# Designing a minibinder against a MaoC-like domain

This site posed a mixed chemical problem: exposed aromatic side chains lay close to charged and amide groups, so a binder had to cover greasy surface while giving polar neighbors suitable partners. The target was a MaoC-like domain-containing protein from a Rhodospirillaceae bacterium, and the binder was a helical minibinder of 74 residues.

Target sequence: MMVTGLIDRDAEIGTLYEGPVYHMAIERLWAHSGGPFAAEGWPKKNLHTDQGKAEEAGLPAPIASGQQPQGQLINMLLQMFGQAWWHHGWLNIKFFKPVFADSTVQPKMKLTDREEGEAGITFTFEAWGERSDGEKTLAGTVKCLLPN

Starting binder: SVKEEVSRLFSLFGNIQDDDFAVYRREAAYFVKKVQESGSLSEKDEKLLKKFSEVLKRMQKTYKNDPDMAKAFQ

All structures and binding effects here were predicted by computer, not measured in a laboratory. A script chose the changes, always to the binder. Each variant was built on and compared with the incumbent, the best design so far, and its changes were kept only if it did better.

## 1. Positions 24, 27 and 48

This variant changed Y to T at position 24, E to D at 27 and L to W at 48. All three old residues touched target F37, and binder Y24 also met target A31, W42 and the E27 backbone.

The predicted effect on binding was strongly unfavorable. No reliable pose emerged. Removing a ring, shortening an acid and adding bulk may together have spoiled the fit around target F37.

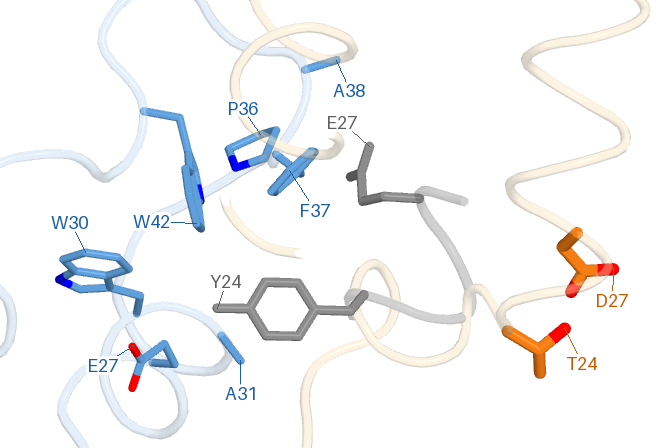
Y to T at 24 and E to D at 27, laid onto the incumbent's pose near target F37 and W42, with old side chains gray, new ones orange and target residues blue. These views use one predicted model apiece and draw its polar contacts as dashes; the description keeps to bonds found in a majority of the models.

## 2. Positions 59 and 63

In helix 3, M went to G at position 59 and Y to W at 63. The methionine lay against target E27, while the tyrosine touched target H23 and A25 and hydrogen-bonded to R28.

The incumbent remained the better predicted binder, and the variant could not be placed with confidence. Glycine may have loosened the helix, and tryptophan lacked tyrosine's hydrogen-bonding hydroxyl.

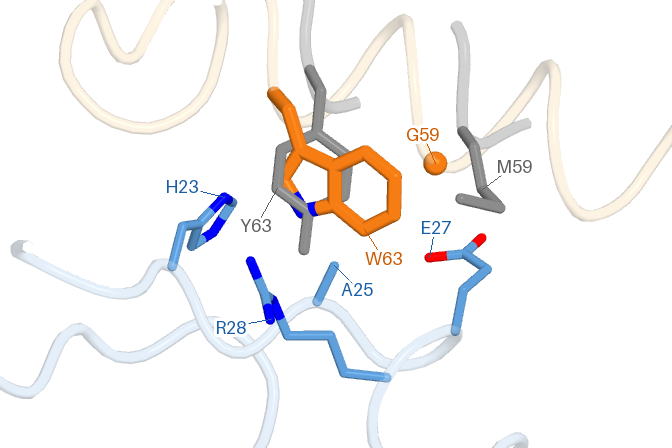
M to G at 59 and Y to W at 63, near target H23, E27 and R28.

## 3. Positions 20, 30 and 51

The changes were D to Q at position 20, Y to R at 30 and K to Q at 51. Binder D20 formed a salt bridge with target R28 and a hydrogen bond with Q72. Binder Y30 had no steady contact, and K51 touched target F37, A39 and W42.

In the model, this set helped binding, and it became the incumbent. Binder Q20 hydrogen-bonded to target R28, Q72 and the Q68 backbone. Binder Q51 kept target F37 and W42, while R30 stayed off the interface. The longer amide at 20, able to donate and accept hydrogen bonds, plausibly contributed, though it was not tested alone.

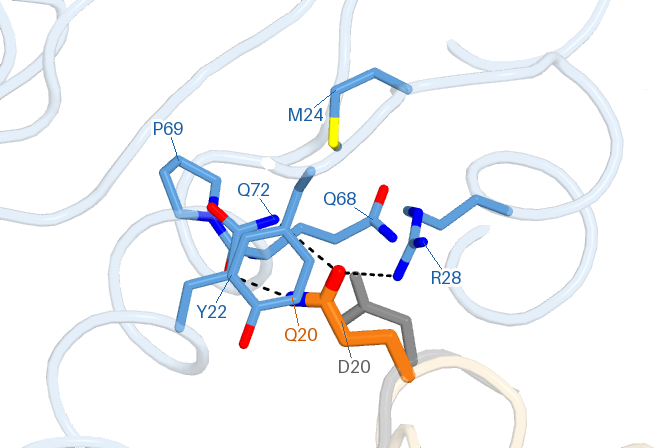
D to Q at 20, near target R28, Q68 and Q72.

## 4. Positions 18, 52 and 55

Here D became V at position 18, F became H at 52 and V became F at 55. The aspartate paired with target R28, and the other two rested on target F37, the valine also meeting W42.

Predicted affinity fell far below the incumbent's. The pose shifted, binder V18 only grazed target N75, and binder Q20 lost target R28. Binder H52 and F55 both reached target P36. The missing charge and the bulk at 55 may have displaced the binder.

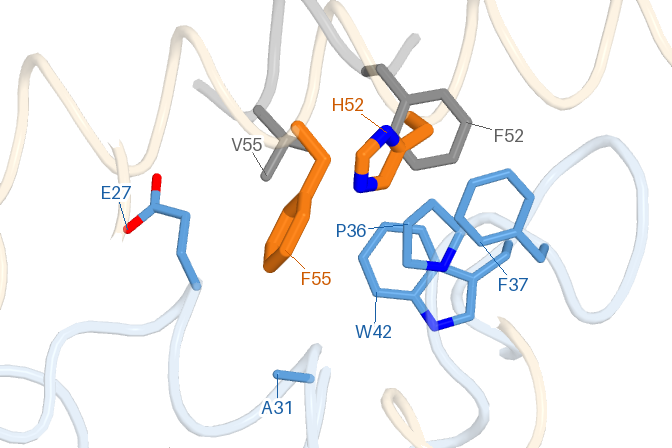
F to H at 52 and V to F at 55, near target P36, F37 and W42.

## 5. Positions 51, 52 and 58

This variant took Q to F at position 51, F to I at 52 and R to H at 58. The first two touched target F37, the glutamine hydrogen-bonding to its backbone. The arginine lay on target W30 and paired with E27.

The computed effect was unfavorable. Binder F51 reached target W30, P36, W42 and P43, but the backbone bond and salt bridge disappeared, and binder Y24 lost target F37 and W42. The added ring may have crowded out the existing one.

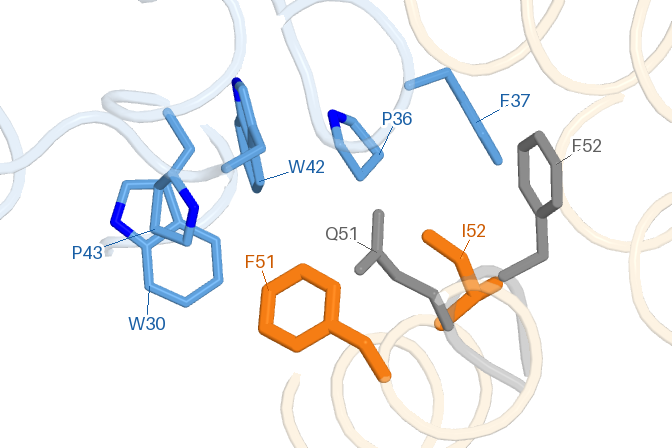
Q to F at 51 and F to I at 52, near target P36, F37 and W42.

## 6. Positions 18, 58 and 59

The changes were D to Q at position 18, R to L at 58 and M to D at 59. Binder D18 and R58 formed salt bridges with target R28 and E27 respectively, and binder M59 also touched that glutamate.

The incumbent was predicted to bind far better, and no dependable pose was found. Both charge pairs were removed and an acid was placed near target E27, probably causing repulsion.

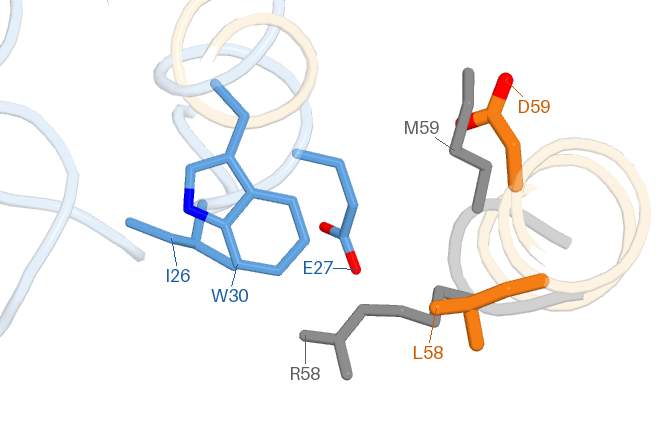
R to L at 58 and M to D at 59, laid onto the incumbent's pose near target E27 and W30.

## 7. Positions 48 and 63

L went to Y at position 48 and Y to R at 63. The leucine sat against target F37 and A38, and the tyrosine met target H23, A25 and R28.

The pair appeared to hurt modelled binding badly, leaving the pose uncertain. A ring may have been too large at 48, and arginine at 63 could have repelled target R28.

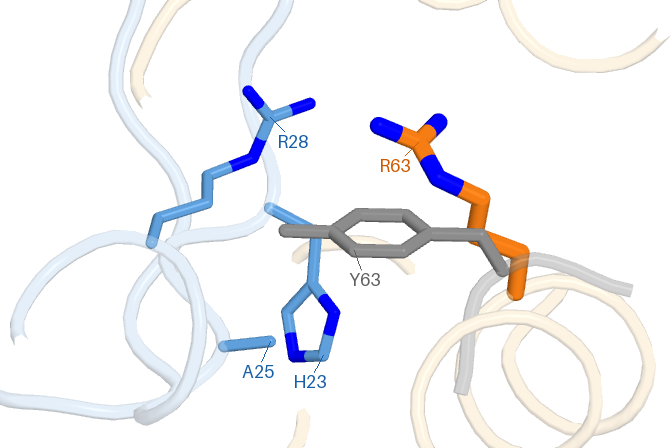
Y to R at 63, near target H23, A25 and R28.

## 8. Positions 19 and 21

At the start of helix 2, D became P at position 19 and F became Y at 21. The aspartate only brushed target N75, and the phenylalanine lay against target R28.

Predicted affinity rose far above the baseline, and this variant became the incumbent. Binder Y21 touched target E27 as well as R28. Binder T62 gained target H23 and A25, while binder R58 gave up its salt bridge. P19 made no steady contact, but proline often suits a helix's first turn and may have steadied it. The two effects could not be separated.

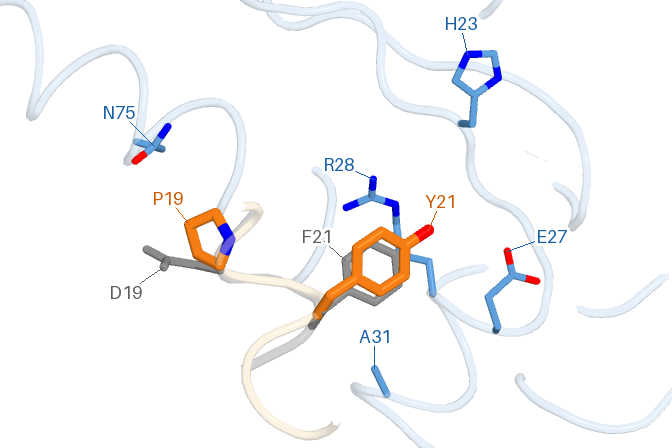
D to P at 19 and F to Y at 21, near target E27, R28 and N75.

## 9. Positions 18, 27 and 47

This variant changed D to N at position 18, E to Q at 27 and K to M at 47. The old residues respectively paired with target R28, touched F37 and skimmed E40.

The prediction was strongly unfavorable. Binder N18 scarcely reached target R28, and M47 had no steady partner. Binder Q27 hydrogen-bonded to the backbone of target G34 and F37, but binder Y24 lost target F37. The new bonds apparently could not offset the lost salt bridge and packing.

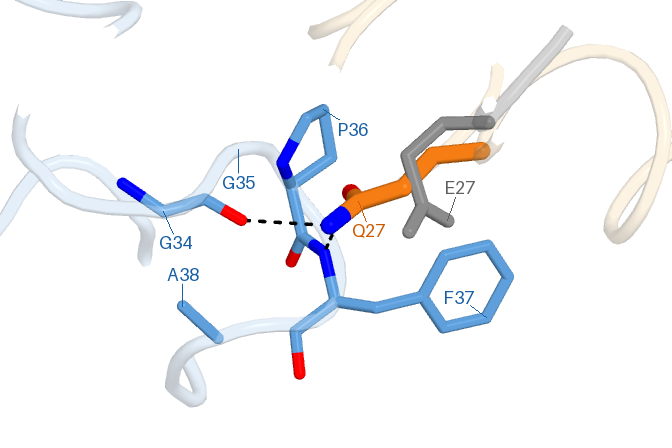
E to Q at 27, near target G34, G35 and F37.

## 10. Positions 52, 55 and 63

The changes were F to L at position 52, V to I at 55 and Y to A at 63. The old side chains met, in order, target F37, W42, and H23 with R28.

The incumbent kept the advantage in predicted binding. Binder L52 moved to target P36, I55 added target W30, and A63 had no steady contact. Losing the tyrosine was a likely cost, as was the slipping of binder Y24 off target F37.

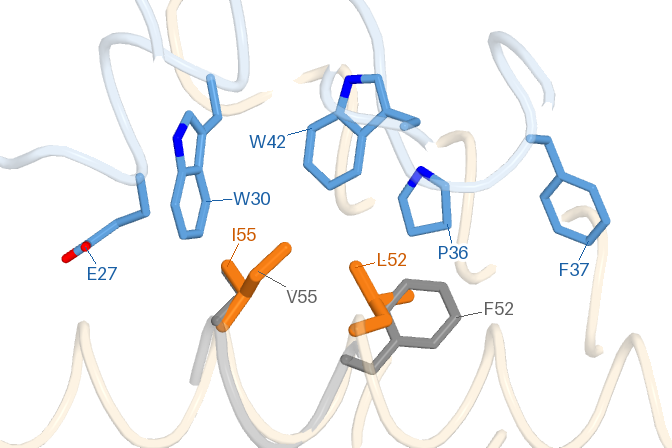
F to L at 52 and V to I at 55, near target W30, F37 and W42.

## 11. Positions 3 and 35

K went to R at position 3, in helix 1, and V to I at 35, in helix 2. Neither old residue steadily touched the target.

The pair looked about neutral for computed binding and was not kept. The new residues also stayed off the interface, which probably explained why these conservative changes mattered little.

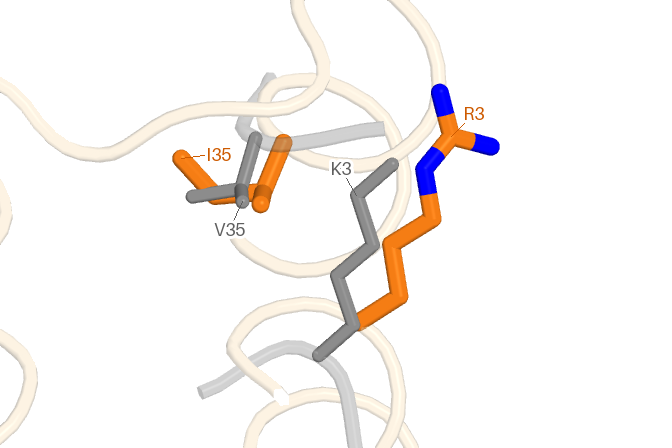
K to R at 3 and V to I at 35, with no target residue close enough to draw.

## 12. Positions 20 and 27

Here Q returned to D at position 20, and E became D at 27. The glutamine hydrogen-bonded to target R28, Q68 and Q72, and the glutamate touched target F37.

Predicted affinity dropped relative to the incumbent. Binder D20 regained its salt bridge to target R28, and D27 bonded to the target F37 backbone. However, binder Y24 lost target F37 and binder L48 lost A38. The shorter side chains may have pulled the binder out of register.

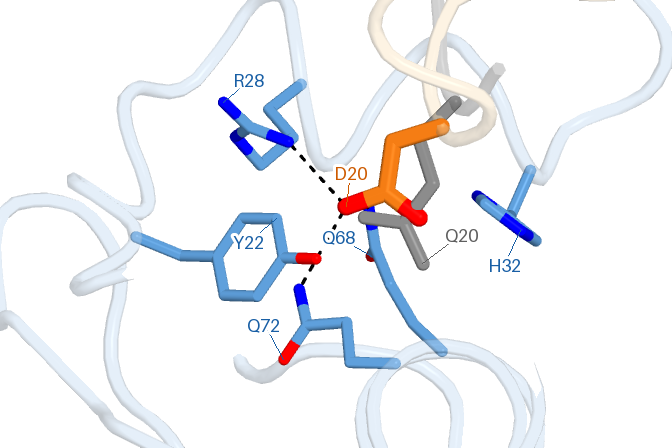
Q to D at 20, near target R28, Q68 and Q72.

## 13. Positions 24, 55 and 58

This variant took Y to H at position 24, V to T at 55 and R to M at 58. The tyrosine spanned target E27, A31, F37 and W42. The valine touched target W42, and the arginine I26 and W30.

The modelled effect was strongly unfavorable, with no trustworthy pose. Histidine and threonine probably covered the target's aromatic surface less well than the more hydrophobic originals.

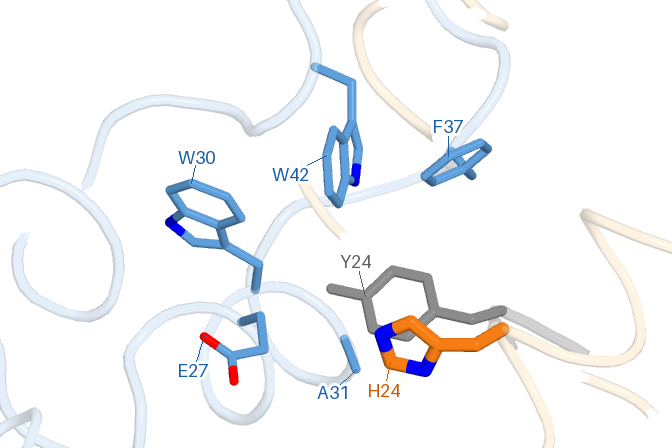
Y to H at 24, laid onto the incumbent's pose near target A31, F37 and W42.

## 14. Positions 23 and 24

V became A at position 23 and Y became R at 24. Both old residues covered target A31, and the tyrosine extended to target E27, F37 and W42.

The incumbent was by far the better predicted binder, and the variant found no convincing placement. A flexible cation beside a shortened neighbor was probably a poor fit for this nonpolar patch.

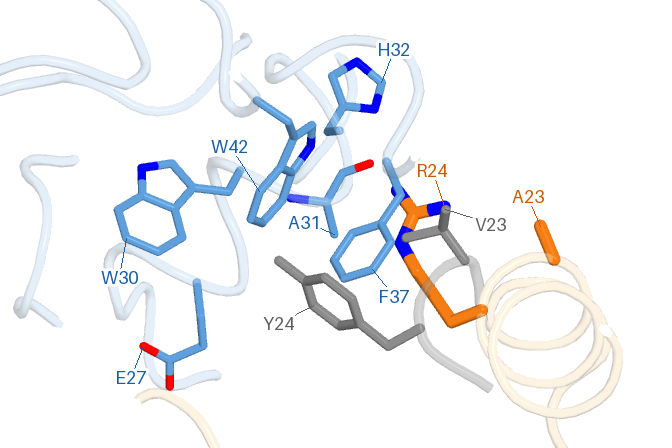
V to A at 23 and Y to R at 24, laid onto the incumbent's pose near target A31, F37 and W42.

## 15. Positions 20 and 64

The changes were Q to D at position 20 and K to D at 64. The glutamine linked target R28, Q68 and Q72, while the lysine, in a loop, had no steady partner.

Computed binding suffered greatly. Binder D20 engaged the same target residues, and D64 stayed free. As in variant 12, binder Y24 lost target F37 and binder L48 lost A38, pointing to the shared aspartate as a cause. The contacts did not explain why this loss was larger.

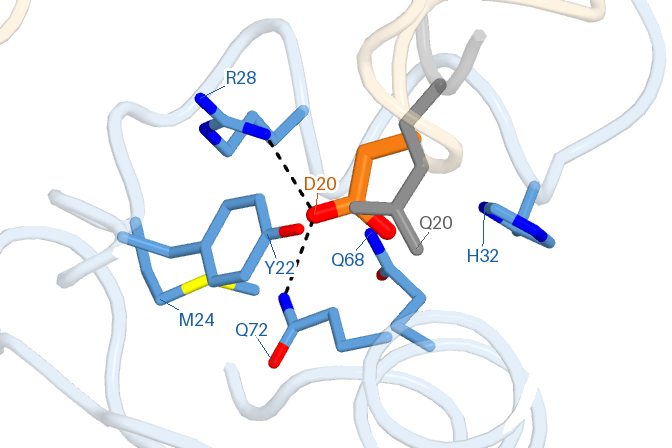
Q to D at 20, near target R28, Q68 and Q72.

## 16. Positions 21, 51 and 52

This variant changed Y to F at position 21, Q to K at 51 and F to L at 52. The tyrosine touched target E27 and R28. The other two met target F37, the glutamine also reaching W42.

Predicted affinity stayed near the baseline, so the incumbent stood. Binder F21 kept target R28, and K51 and L52 kept target F37. Binder R58 regained its salt bridge to target E27, perhaps offsetting the lost contacts. This hinted that P19 had mattered in variant 8.

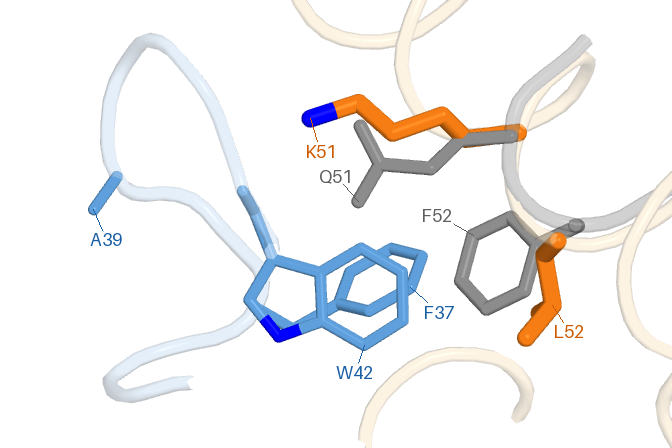
Q to K at 51 and F to L at 52, near target F37 and W42.

## 17. Positions 23 and 58

V went to S at position 23 and R to Q at 58. The valine covered target A31, and the arginine lay along target I26 and W30.

The predicted result was strongly unfavorable. Binder S23 hydrogen-bonded to the target A31 backbone, Q58 kept only target W30, and binder Q51 lost target W42. The new bond seemed a poor exchange for nonpolar packing.

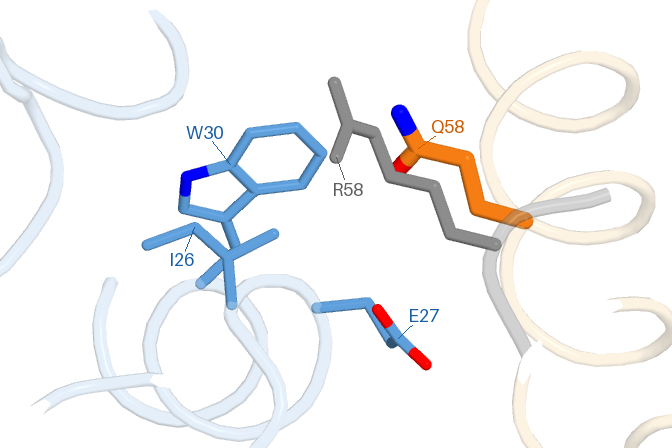
R to Q at 58, near target I26, E27 and W30.

## 18. Positions 23, 24 and 52

The changes were V to A at position 23, Y to E at 24 and F to G at 52. Together the old residues covered target A31, F37 and W42, and the tyrosine also met target E27.

The variant trailed the incumbent widely in predicted binding and had no credible pose. Removing both rings and putting an acid against nonpolar surface probably dismantled the interface's center.

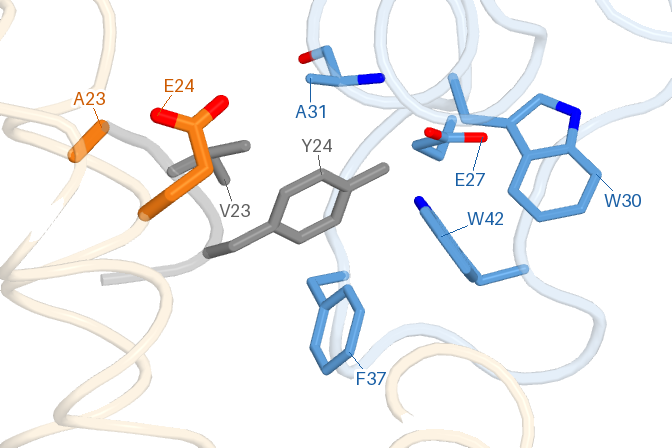
V to A at 23 and Y to E at 24, laid onto the incumbent's pose near target A31, F37 and W42.

## What the predictions favored

The best design was variant 8, which combined P19 and Y21 with Q20, R30 and Q51 from variant 3. It was predicted to bind far better than the start, with a confidently modelled interface.

Final binder: SVKEEVSRLFSLFGNIQDPQYAVYRREAARFVKKVQESGSLSEKDEKLLKQFSEVLKRMQKTYKNDPDMAKAFQ

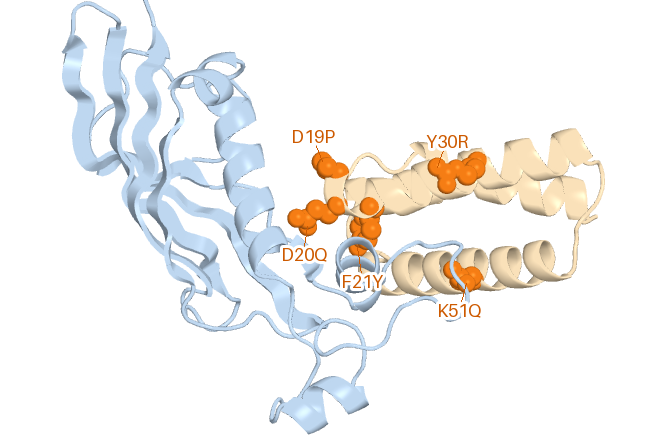
The final complex, with the target pale blue, the binder pale orange and side chains that differ from the start as orange spheres.

Because changes came in groups, each preference was an inference. The predictions favored a hydrophobic center over target A31, F37 and W42, built on binder Y24 with compact V23, L48 and V55 around it. Position 52 accepted phenylalanine or, in one combination, leucine, and position 51 accepted glutamine or lysine.

Around target R28, they favored an acid at binder position 18, glutamine at 20 reaching target Q68 and Q72, an aromatic ring at 21 and tyrosine at 63, with proline at 19 starting the helix. They also favored keeping the long side chains of binder E27, R58 and M59, against target F37, W30 and E27 respectively.

The changes to avoid were replacing binder Y24, shrinking V23, neutralizing D18, shortening Q20 to aspartate, and adding rings at 48, 51 or 55. New polar contacts generally failed to improve predicted binding when the hydrophobic packing slipped.